The target is CheD, a probable bacterial chemoreceptor glutamine deamidase.

Target sequence: MSDSSQALTPTNYFLEPGFVVMPSNPTVISTVLGSGVSVCLYDRKRKVGGMNNFQLPLIREKGKTTTRFGNVAVWTLIRMMVEDGSKIKNLEAQIVGGAHNPELSHQNMGHENVRIARRILAREKIAVTSEDIGGSKGRKIVYSTHTNEVAVLKVEKLRKSDWYPYEDDRTP

Starting minibinder sequence: MSDVLVLVKVRVEYRNADPSSPTPSLEMWIVVEPDDDGKVDDADIEKLAKEFLKRGLGDVDGDLSIKLRVRRLKPFTFD

Structure prediction before any mutation:
């Protein structure tokens, strides 16, 4: 029986800031990070992974639950992995992003986003195997869910909305 | 007013795919975001999922057929 009809050419997928995806098939997920943070979560037994891109560390109002907030985004990604068949003990994580541009914002939201990601992953006993965080440059990244590989391109210029999407004019 | 997180496992199939070429199939969990009132009607889940997928997949020509598995999560509160 030929297996060529199901060739594992990875799907390319752009993850918008504020969202979460967990593909079951090999996928190369790309996104853009200013002060936002991506957690790339990987099941080393099943060889699948997923990624978020959250913008704010903690939900500010009771009852508003959206993956734009780090505690929601990280918990949701873990829940997606478990719903897909993963056991938490087999998960490992990489953290990327969290830059700060003081010319655009006084608050180092990137630092706070990294801190929330670290806290939740530690609470769930999920090892963080790699970090590429902080600094003053934004990032464009790709994450291969099959190989658990992250490639990072540091960039000099991003739009203000890519840095701090909810400070000026993006809140509904 | 509490938001409901709606997790959707999506299986995307392309109609009229050429059998001799790589089949563009995708399965993934996504989140369908509630409207401004924090609501997501069952009737709207497929529409919202398709809109989200088109933005992520980019230049996908042809017709998409979507099959869904839906998990509604209770409102999330923080400690």
């Amino acid at each position: 029986m030929s297996d060529s009809s199901q060739a594992l050419t990875p799907t390319n997928y752009f993850l918008e800031p504020g969202f979460v995806v967990m593909p079951s098939n090999p996928t190369v997920i790309s996104t853009v990070l200013g002060s936002g943070v991506s957690v790339c979560l990987y099941d080393r037994k099943r060889k699948v992974g997923g990624m978020n891109n959250f913008q704010l560390p903690l939900i500010r109002e009771k009852g508003k639950t959206t993956t734009r907030f780090g505690n929601v985004a990280v918990w949701t990604l873990i829940r997606m992995m478990v719903e897909d068949g993963s056991k938490i003990k087999n998960l490992e994580a990489q953290i990327v992003g969290g830059a700060h541009n003081p010319e655009l914002s006084h608050q180092n939201m990137g630092h706070e986003n990294v801190r929330i990601a670290r806290r939740i992953l530690a609470r769930e006993k999920i090892a963080v195997t790699s970090e590429d965080i902080g600094g003053s440059k934004g990032r464009k990244i790709v994450y291969s869910t099959h190989t658990n590989e992250v490639a990072v391109l540091k960039v000099e210029k991003l739009r203000k909305s890519d840095w701090y999407p909810y400070e000026d004019d993006r809140t509904p | 007013m509490s938001d409901v997180l709606v997790l959707v496992k999506v299986r995307v199939e392309y109609r009229n795919a050429d059998p001799s070429s790589p089949t563009p199939s995708l399965e993934m969990w996504i989140v369908v975001e509630p409207d401004d009132d924090g609501k997501v009607d069952d009737a709207d889940i497929e529409k919202l999922a398709k809109e989200f997928l088109k933005r992520g997949l980019g230049d996908v020509d042809g017709d998409l057929s979507i099959k869904l598995r839906v998990r509604r999560l209770k409102p999330f509160t923080f400690d």

All structures and binding outcomes here are computed rather than measured, so read each as a prediction.

Problem. The starting design is the first incumbent, the design to beat. Its loop residue Asp3 touches target Lys64 and Thr65, Glu33 forms a salt bridge with target Arg68, and Phe78 rests on target Asn71 and Val72. Would D3E/E33I/F78Y help or hurt the predicted interaction?

Solution. Neither, really, so the incumbent stays. Glu3 finds no steady partner, Ile33 lies against target Lys64 and Thr66, and Tyr78 moves to target Trp75 and Ile120. New packing may offset the lost polar contacts.

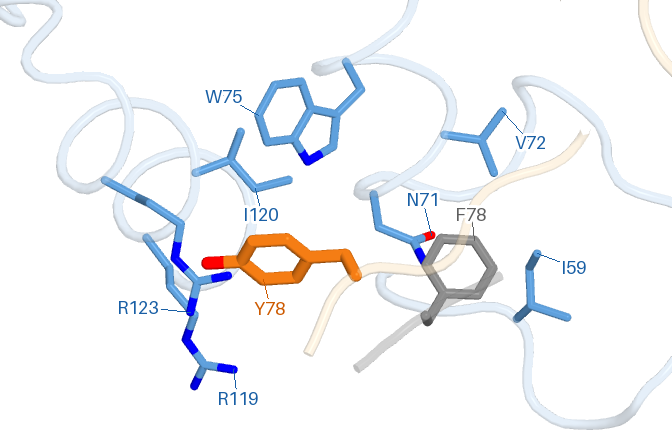
F78Y near target Asn71, Val72, Trp75 and Ile120, with the old side chain gray, the new one orange and target residues blue. Each close-up shows one of several predicted models, with close polar atoms joined by dashes; the text counts only contacts that most of the models share.

Problem. On the binder's strands, Leu5 contacts target Thr65 and Val72, and the Glu27 backbone hydrogen-bonds to target Ser24 and Asn25. Loop residue Asp36 has no steady partner. Which label fits the predicted effect of L5E/E27M/D36E: beneficial, detrimental or neutral?

Solution. Detrimental, and strongly so. Met27 preserves the backbone bonds and Glu36 remains free, while Glu5 keeps only target Thr65. A charge in place of nonpolar Leu5 is the likeliest cause, though it is not tested alone.

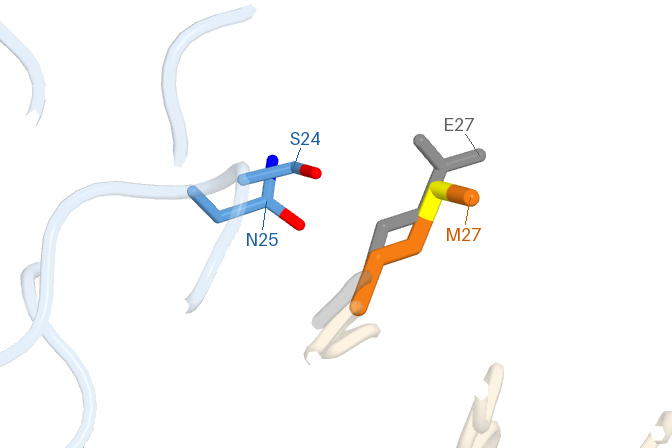
E27M beside target Ser24 and Asn25.

Problem. Binder helix residue Phe52 lies against target Tyr13, Phe19 and Val21. In the binder's tail, Phe76 meets target Trp75, and Phe78 meets target Asn71 and Val72. Where does F52Q/F76D/F78V stand relative to the incumbent in predicted binding?

Solution. Ahead, and all three substitutions carry forward. Gln52 retains target Phe19, Asp76 retains target Trp75, and Val78 reaches target Arg123. Binder Leu7 and Pro75 gain contacts with target Thr76 and Trp75, respectively. A less bulky tail may settle more easily, but no single substitution can be credited.

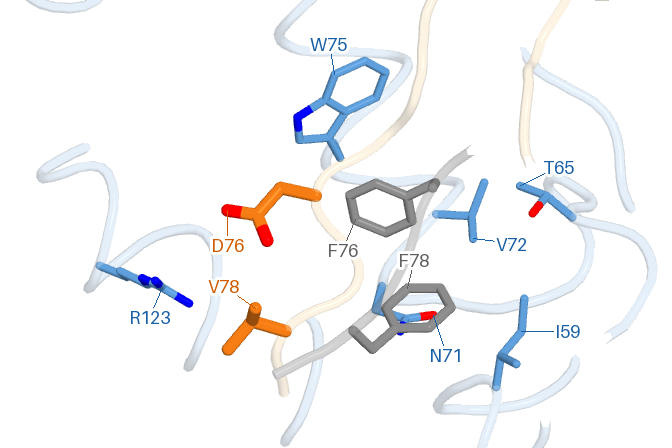
F78V and F76D among target Asn71, Val72, Trp75 and Arg123.

Problem. Leu7, on the binder's first strand, sits against target Thr76 and Met80, while helix residue Leu53 grazes target Tyr13. Is the L7Y/L53T candidate predicted to be a stronger or weaker binder than the incumbent?

Solution. Weaker. Tyr7 keeps target Met80 and hydrogen-bonds to target Glu83, and Thr53 still skims Tyr13. However, binder Leu5, Trp29 and Val31 each lose some packing, suggesting that the larger ring disturbs the fit of the surrounding sheet.

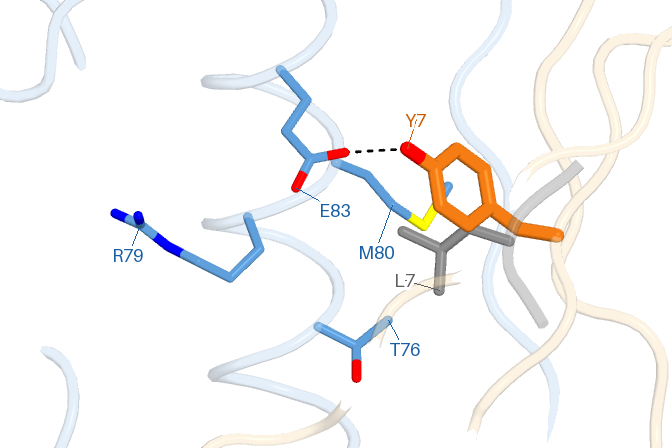
L7Y with target Thr76, Arg79, Met80 and Glu83.

Problem. Binder loop residue Asp36 brushes target Lys64, helix residue Arg55 forms a salt bridge with target Glu16, and the backbone of terminal Asp79 hydrogen-bonds to target Arg119. Would D36L/R55D/D79Y help or hurt modelled binding?

Solution. Neither, and the incumbent stays. Leu36 has no lasting contact, and Asp55 puts a negative charge near target Glu16. Tyr79 keeps the backbone bond, leans on target Ile120 and Arg123, and hydrogen-bonds to target Glu124. Gains at the tail may balance repulsion at the helix.

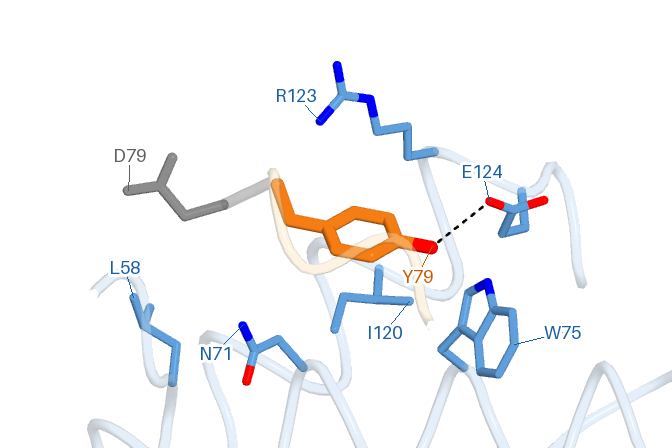
D79Y near target Ile120, Arg123 and Glu124.

Problem. Ile30, on the binder's second strand, lightly contacts target Tyr13, Val20, Val21 and Met80. Helix residue Gly56 pairs its backbone with target Phe14, and third-strand Leu73 rests on target Trp75 and Arg79. Is I30P/G56K/L73I predicted to be beneficial, detrimental or neutral?

Solution. Severely detrimental. The binder can no longer be placed reliably on the target, so contacts offer no explanation. Proline lacks a backbone NH and may disrupt the strand, while lysine may crowd the space that glycine leaves open.

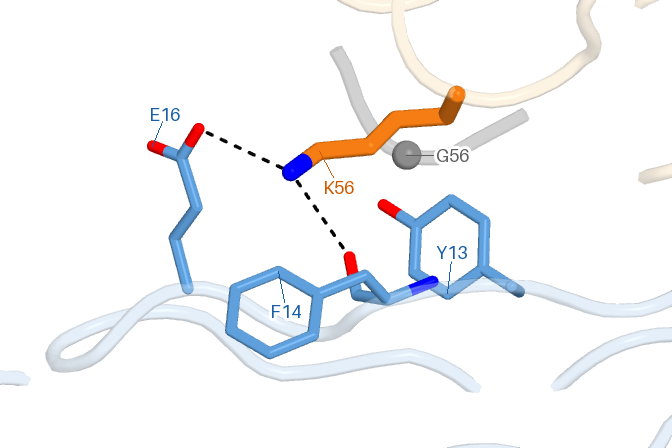
G56K with target Tyr13, Phe14 and Glu16.

Problem. On the binder's helix, Leu53 just reaches target Tyr13, and Arg55 pairs its charge with target Glu16. Where does predicted binding place L53M/R55L relative to the incumbent?

Solution. Level with it, so neither is kept. Met53 settles against target Tyr13, Leu55 gives up the salt bridge, and the binder's Val78 backbone gains a hydrogen bond to target Arg123. Either the gains cover the loss or the salt bridge contributes little.

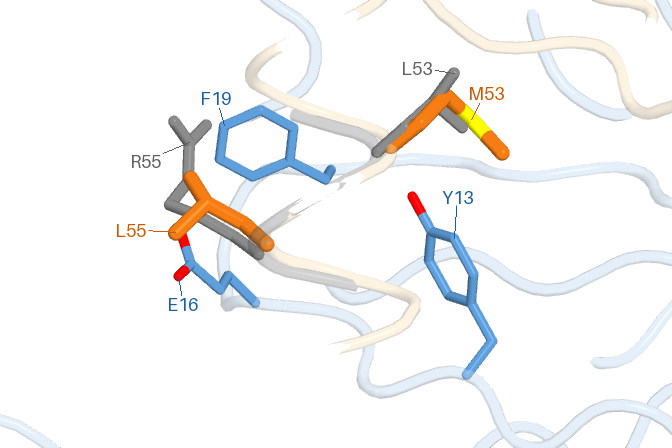
R55L and L53M beside target Tyr13, Glu16 and Phe19.

Problem. Met28, on the binder's second strand, spans target Tyr13, Val21 and Pro23, and tail residue Asp76 touches target Trp75. Is M28P/D76T expected to bind more strongly or more weakly than the incumbent?

Solution. Neither, it is about on par and is not adopted. Pro28 retains only target Pro23, while Thr76 hydrogen-bonds to Trp75. Binder Lys9, Ser25 and Leu26 pick up target Ser24, Thr11 and Tyr13, respectively, which may compensate for a residue usually unwelcome in strands.

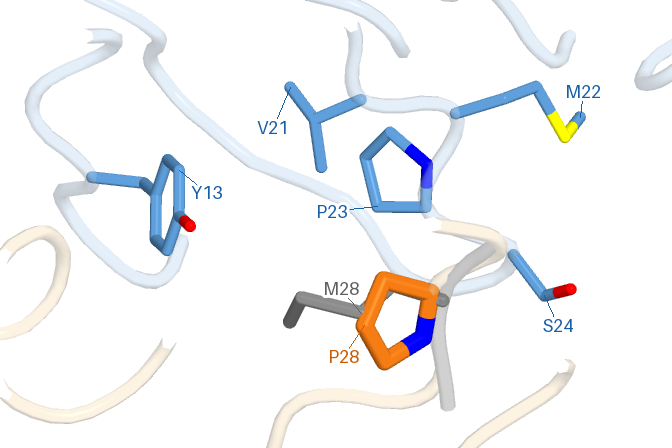
M28P with target Tyr13, Val21 and Pro23.

Problem. Binder Glu27 holds target Ser24 and Asn25 through its backbone, and binder Leu73 lies against Trp75 and Arg79 on a target helix. Would E27M/L73M help or hurt the predicted interaction?

Solution. Neither, really, and the incumbent remains. Met27 makes the same bonds, as expected when the main chain does the work. Met73 keeps leucine's partners and adds target Glu83, and binder Asp79 gains a salt bridge with target Arg119. Flexible, nonpolar methionine appears to stand in well for leucine.

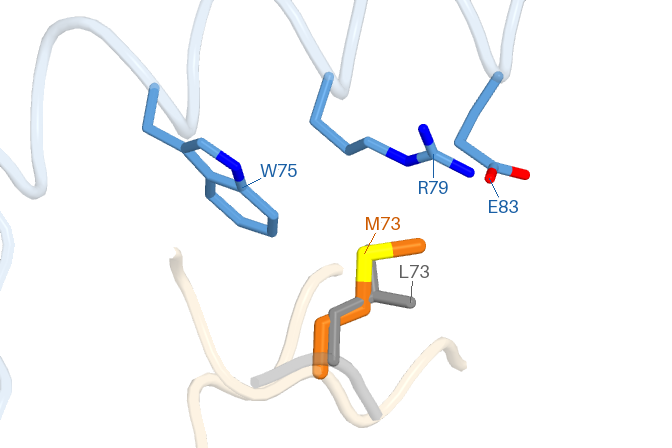
L73M beside target Trp75, Arg79 and Glu83.

Problem. In the incumbent, Glu33 skims target Thr66 and Thr67, Arg55 forms its salt bridge with target Glu16, and Gly56 bonds to the backbone of target Phe14. Which label suits the computed effect of E33D/R55N/G56S: beneficial, detrimental or neutral?

Solution. Neutral, so nothing carries forward. Asp33 and Asn55 only brush target Phe19 and Glu16, respectively. Ser56 preserves the backbone pairing, also bonds to Phe14 through its side chain, and touches target Tyr13. Binder Val31 trades target Thr67 for backbone pairing with target Val20. A small residue seems to fit at position 56.

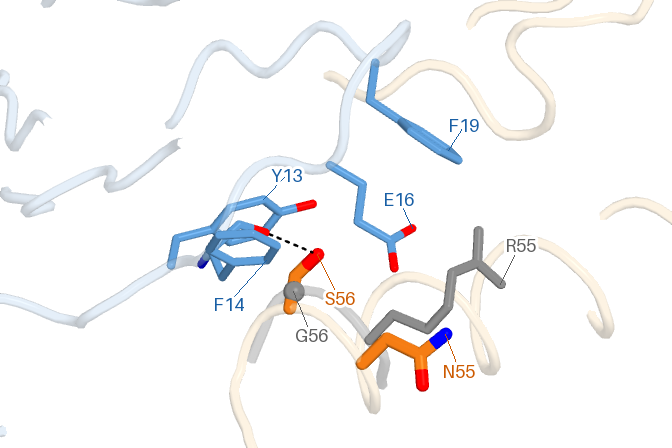
G56S and R55N near target Tyr13, Phe14, Glu16 and Phe19.

Problem. Along the binder's second strand, Leu26 contacts target Thr11 and Asn25, and Val31 contacts target Thr67. Where does L26Y/V31E stand against the incumbent in modelled binding?

Solution. Far behind. The binder shifts, putting Tyr26 on target Tyr13, Val21 and Pro23, while Glu31 hydrogen-bonds to target Thr66 and Thr67. Binder Leu5 and Leu7 lose packing. The added bulk or charge probably unseats the sheet, and the new polar contacts do not appear to repay that cost.

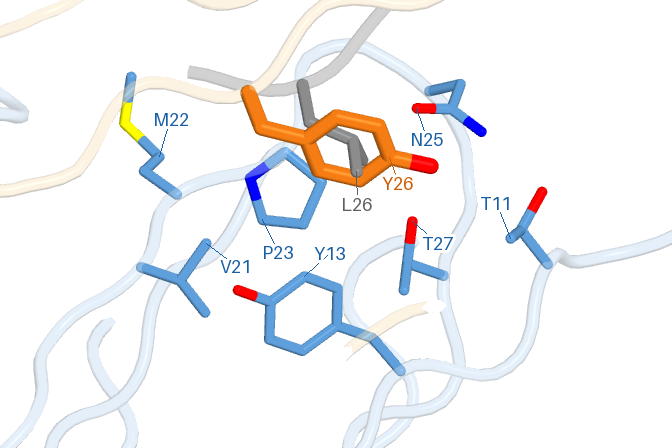
L26Y among target Thr11, Tyr13, Val21, Pro23 and Asn25, with the old binder laid onto the new pose.

Problem. Binder Leu26 rests on target Thr11 and Asn25, whereas loop residue Asp41 has no steady target partner. Is L26F/D41S a stronger or weaker predicted binder than the incumbent?

Solution. Neither, so the incumbent holds. Phe26 keeps target Asn25, and Ser41 stays out of contact. A ring is apparently tolerated here, which points toward Glu31 in the previous candidate, although the hydroxyl of Tyr26 could also matter.

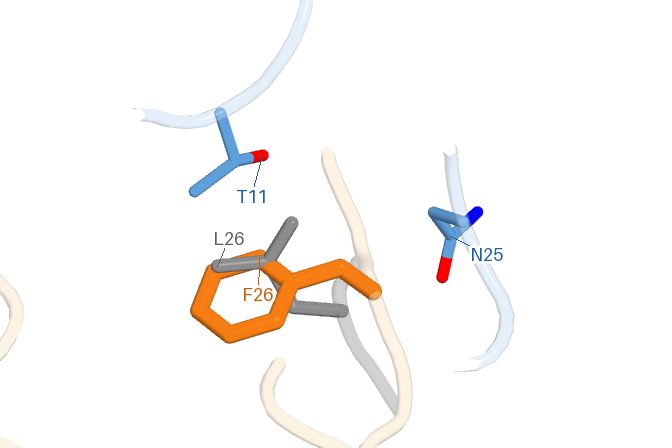
L26F with target Thr11 and Asn25.

Problem. Binder Gly56 shares a backbone hydrogen bond with target Phe14, and binder Asp76 lies against target Trp75. Would G56M/D76M help or hurt predicted binding?

Solution. Hurt. Met76 contacts target Val72 and Trp75, and Met56 meets target Tyr13, but the bond to Phe14 disappears, as does the packing of binder Arg55 against target Glu16. Taken with the serine and lysine candidates, this suggests that a long side chain at 56 keeps the two backbones apart.

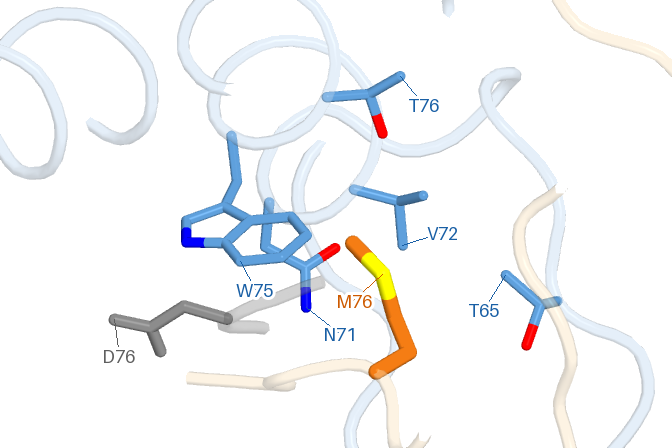
D76M near target Val72 and Trp75, with the old binder overlaid on the new pose.

Problem. On the binder's second strand, Glu27 bonds to target Ser24 and Asn25, Ile30 grazes target Tyr13, Val20, Val21 and Met80, and Val31 touches target Thr67. Should the predicted effect of E27V/I30T/V31F be labelled beneficial, detrimental or neutral?

Solution. Detrimental, by a wide margin. The Val27 backbone now pairs with target Met22, Thr30 meets target Phe19, and Phe31 meets target Phe19 and Thr66. Binder Leu5 and Leu7 lose contacts too. The strand seems to slip out of register, though the responsible substitution is unclear.

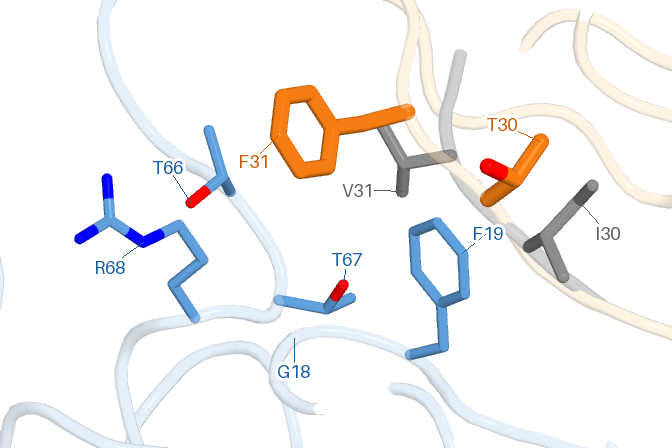
V31F and I30T near target Phe19, Thr66 and Thr67, with the old binder laid onto the new pose.

Problem. Binder Leu5 nestles among target Thr65, Val72, Trp75 and Thr76. Met28 covers target Tyr13, Val21 and Pro23, and tail residue Pro75 touches target Thr65 and Trp75. Where does L5R/M28I/P75R stand relative to the incumbent in predicted binding?

Solution. Behind it. Ile28 keeps methionine's partners, and both arginines hydrogen-bond to target Thr65. Yet Arg5 loses target Val72 and Trp75, and binder Leu7 and Leu73 also shed packing. As with glutamate, a charged residue at position 5 may suit this partly nonpolar patch poorly.

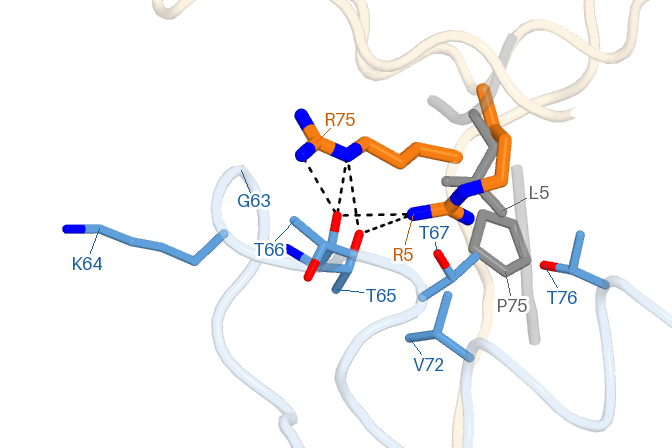
L5R and P75R with target Thr65, Val72 and Thr76.

Problem. Pro24, on the binder's second strand, has no steady target contact, and tail residue Thr77 brushes target Asn71 and Val72. Is P24S/T77E predicted to bind more strongly or more weakly than the incumbent?

Solution. More strongly, and both substitutions are kept. Binder Ser24 only grazes target Gln6, and Glu77 skims target Trp75 and Arg79. Binder Glu27 and Val78 gain packing on target Ser24 and Trp75, respectively, but binder Leu5, Leu7 and Pro75 lose some, and binder Arg71 nears the like-charged target Arg79. The contacts do not clearly explain the gain. Removing proline may relax the strand, or glutamate may complement Arg79.

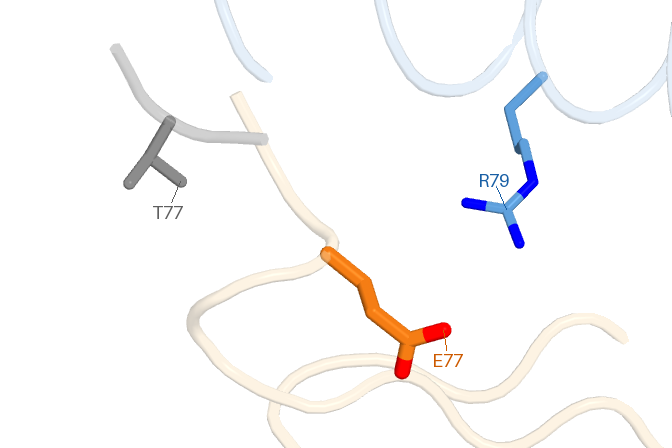
T77E beside target Arg79, with the old binder overlaid on the new pose.

The best predicted design overall carries P24S/F52Q/F76D/T77E/F78V: MSDVLVLVKVRVEYRNADPSSPTSSLEMWIVVEPDDDGKVDDADIEKLAKEQLKRGLGDVDGDLSIKLRVRRLKPDEVD

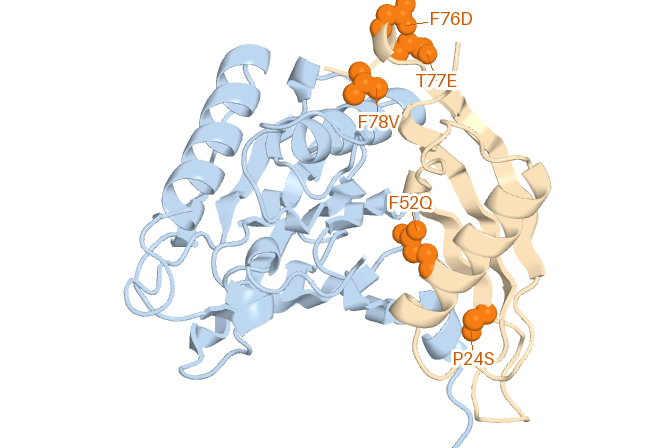
The whole final complex, with the target pale blue, the binder pale orange and side chains that differ from the start as orange spheres.

The predictions favor a binder whose second strand pairs in register with CheD, joining the backbones of binder positions 27 and 29 to target Ser24 and Met22. Binder Trp29, never substituted here, lies against target Met22, Met80, Glu83 and Asp84. Around it, modest nonpolar side chains appear preferred at binder positions 5, 7 and 31, facing target Thr65, Thr67 and Met80. Leucine or phenylalanine serves at 26, and leucine or methionine at 73.

On the binder's helix, the models favor glycine or serine at 56, preserving the backbone bond to target Phe14, while the Arg55 salt bridge looks replaceable. Binder Lys9 and Arg71 complement target Asp84 and Glu83, though their importance is untested. The tail near target Trp75 accepts smaller and acidic residues and needs no phenylalanine.

Because substitutions come in groups, the cautions are inferences. The predictions favor avoiding charge at binder position 5, bulk at 7, charge or bulk at 31, proline at 30 and long side chains at 56.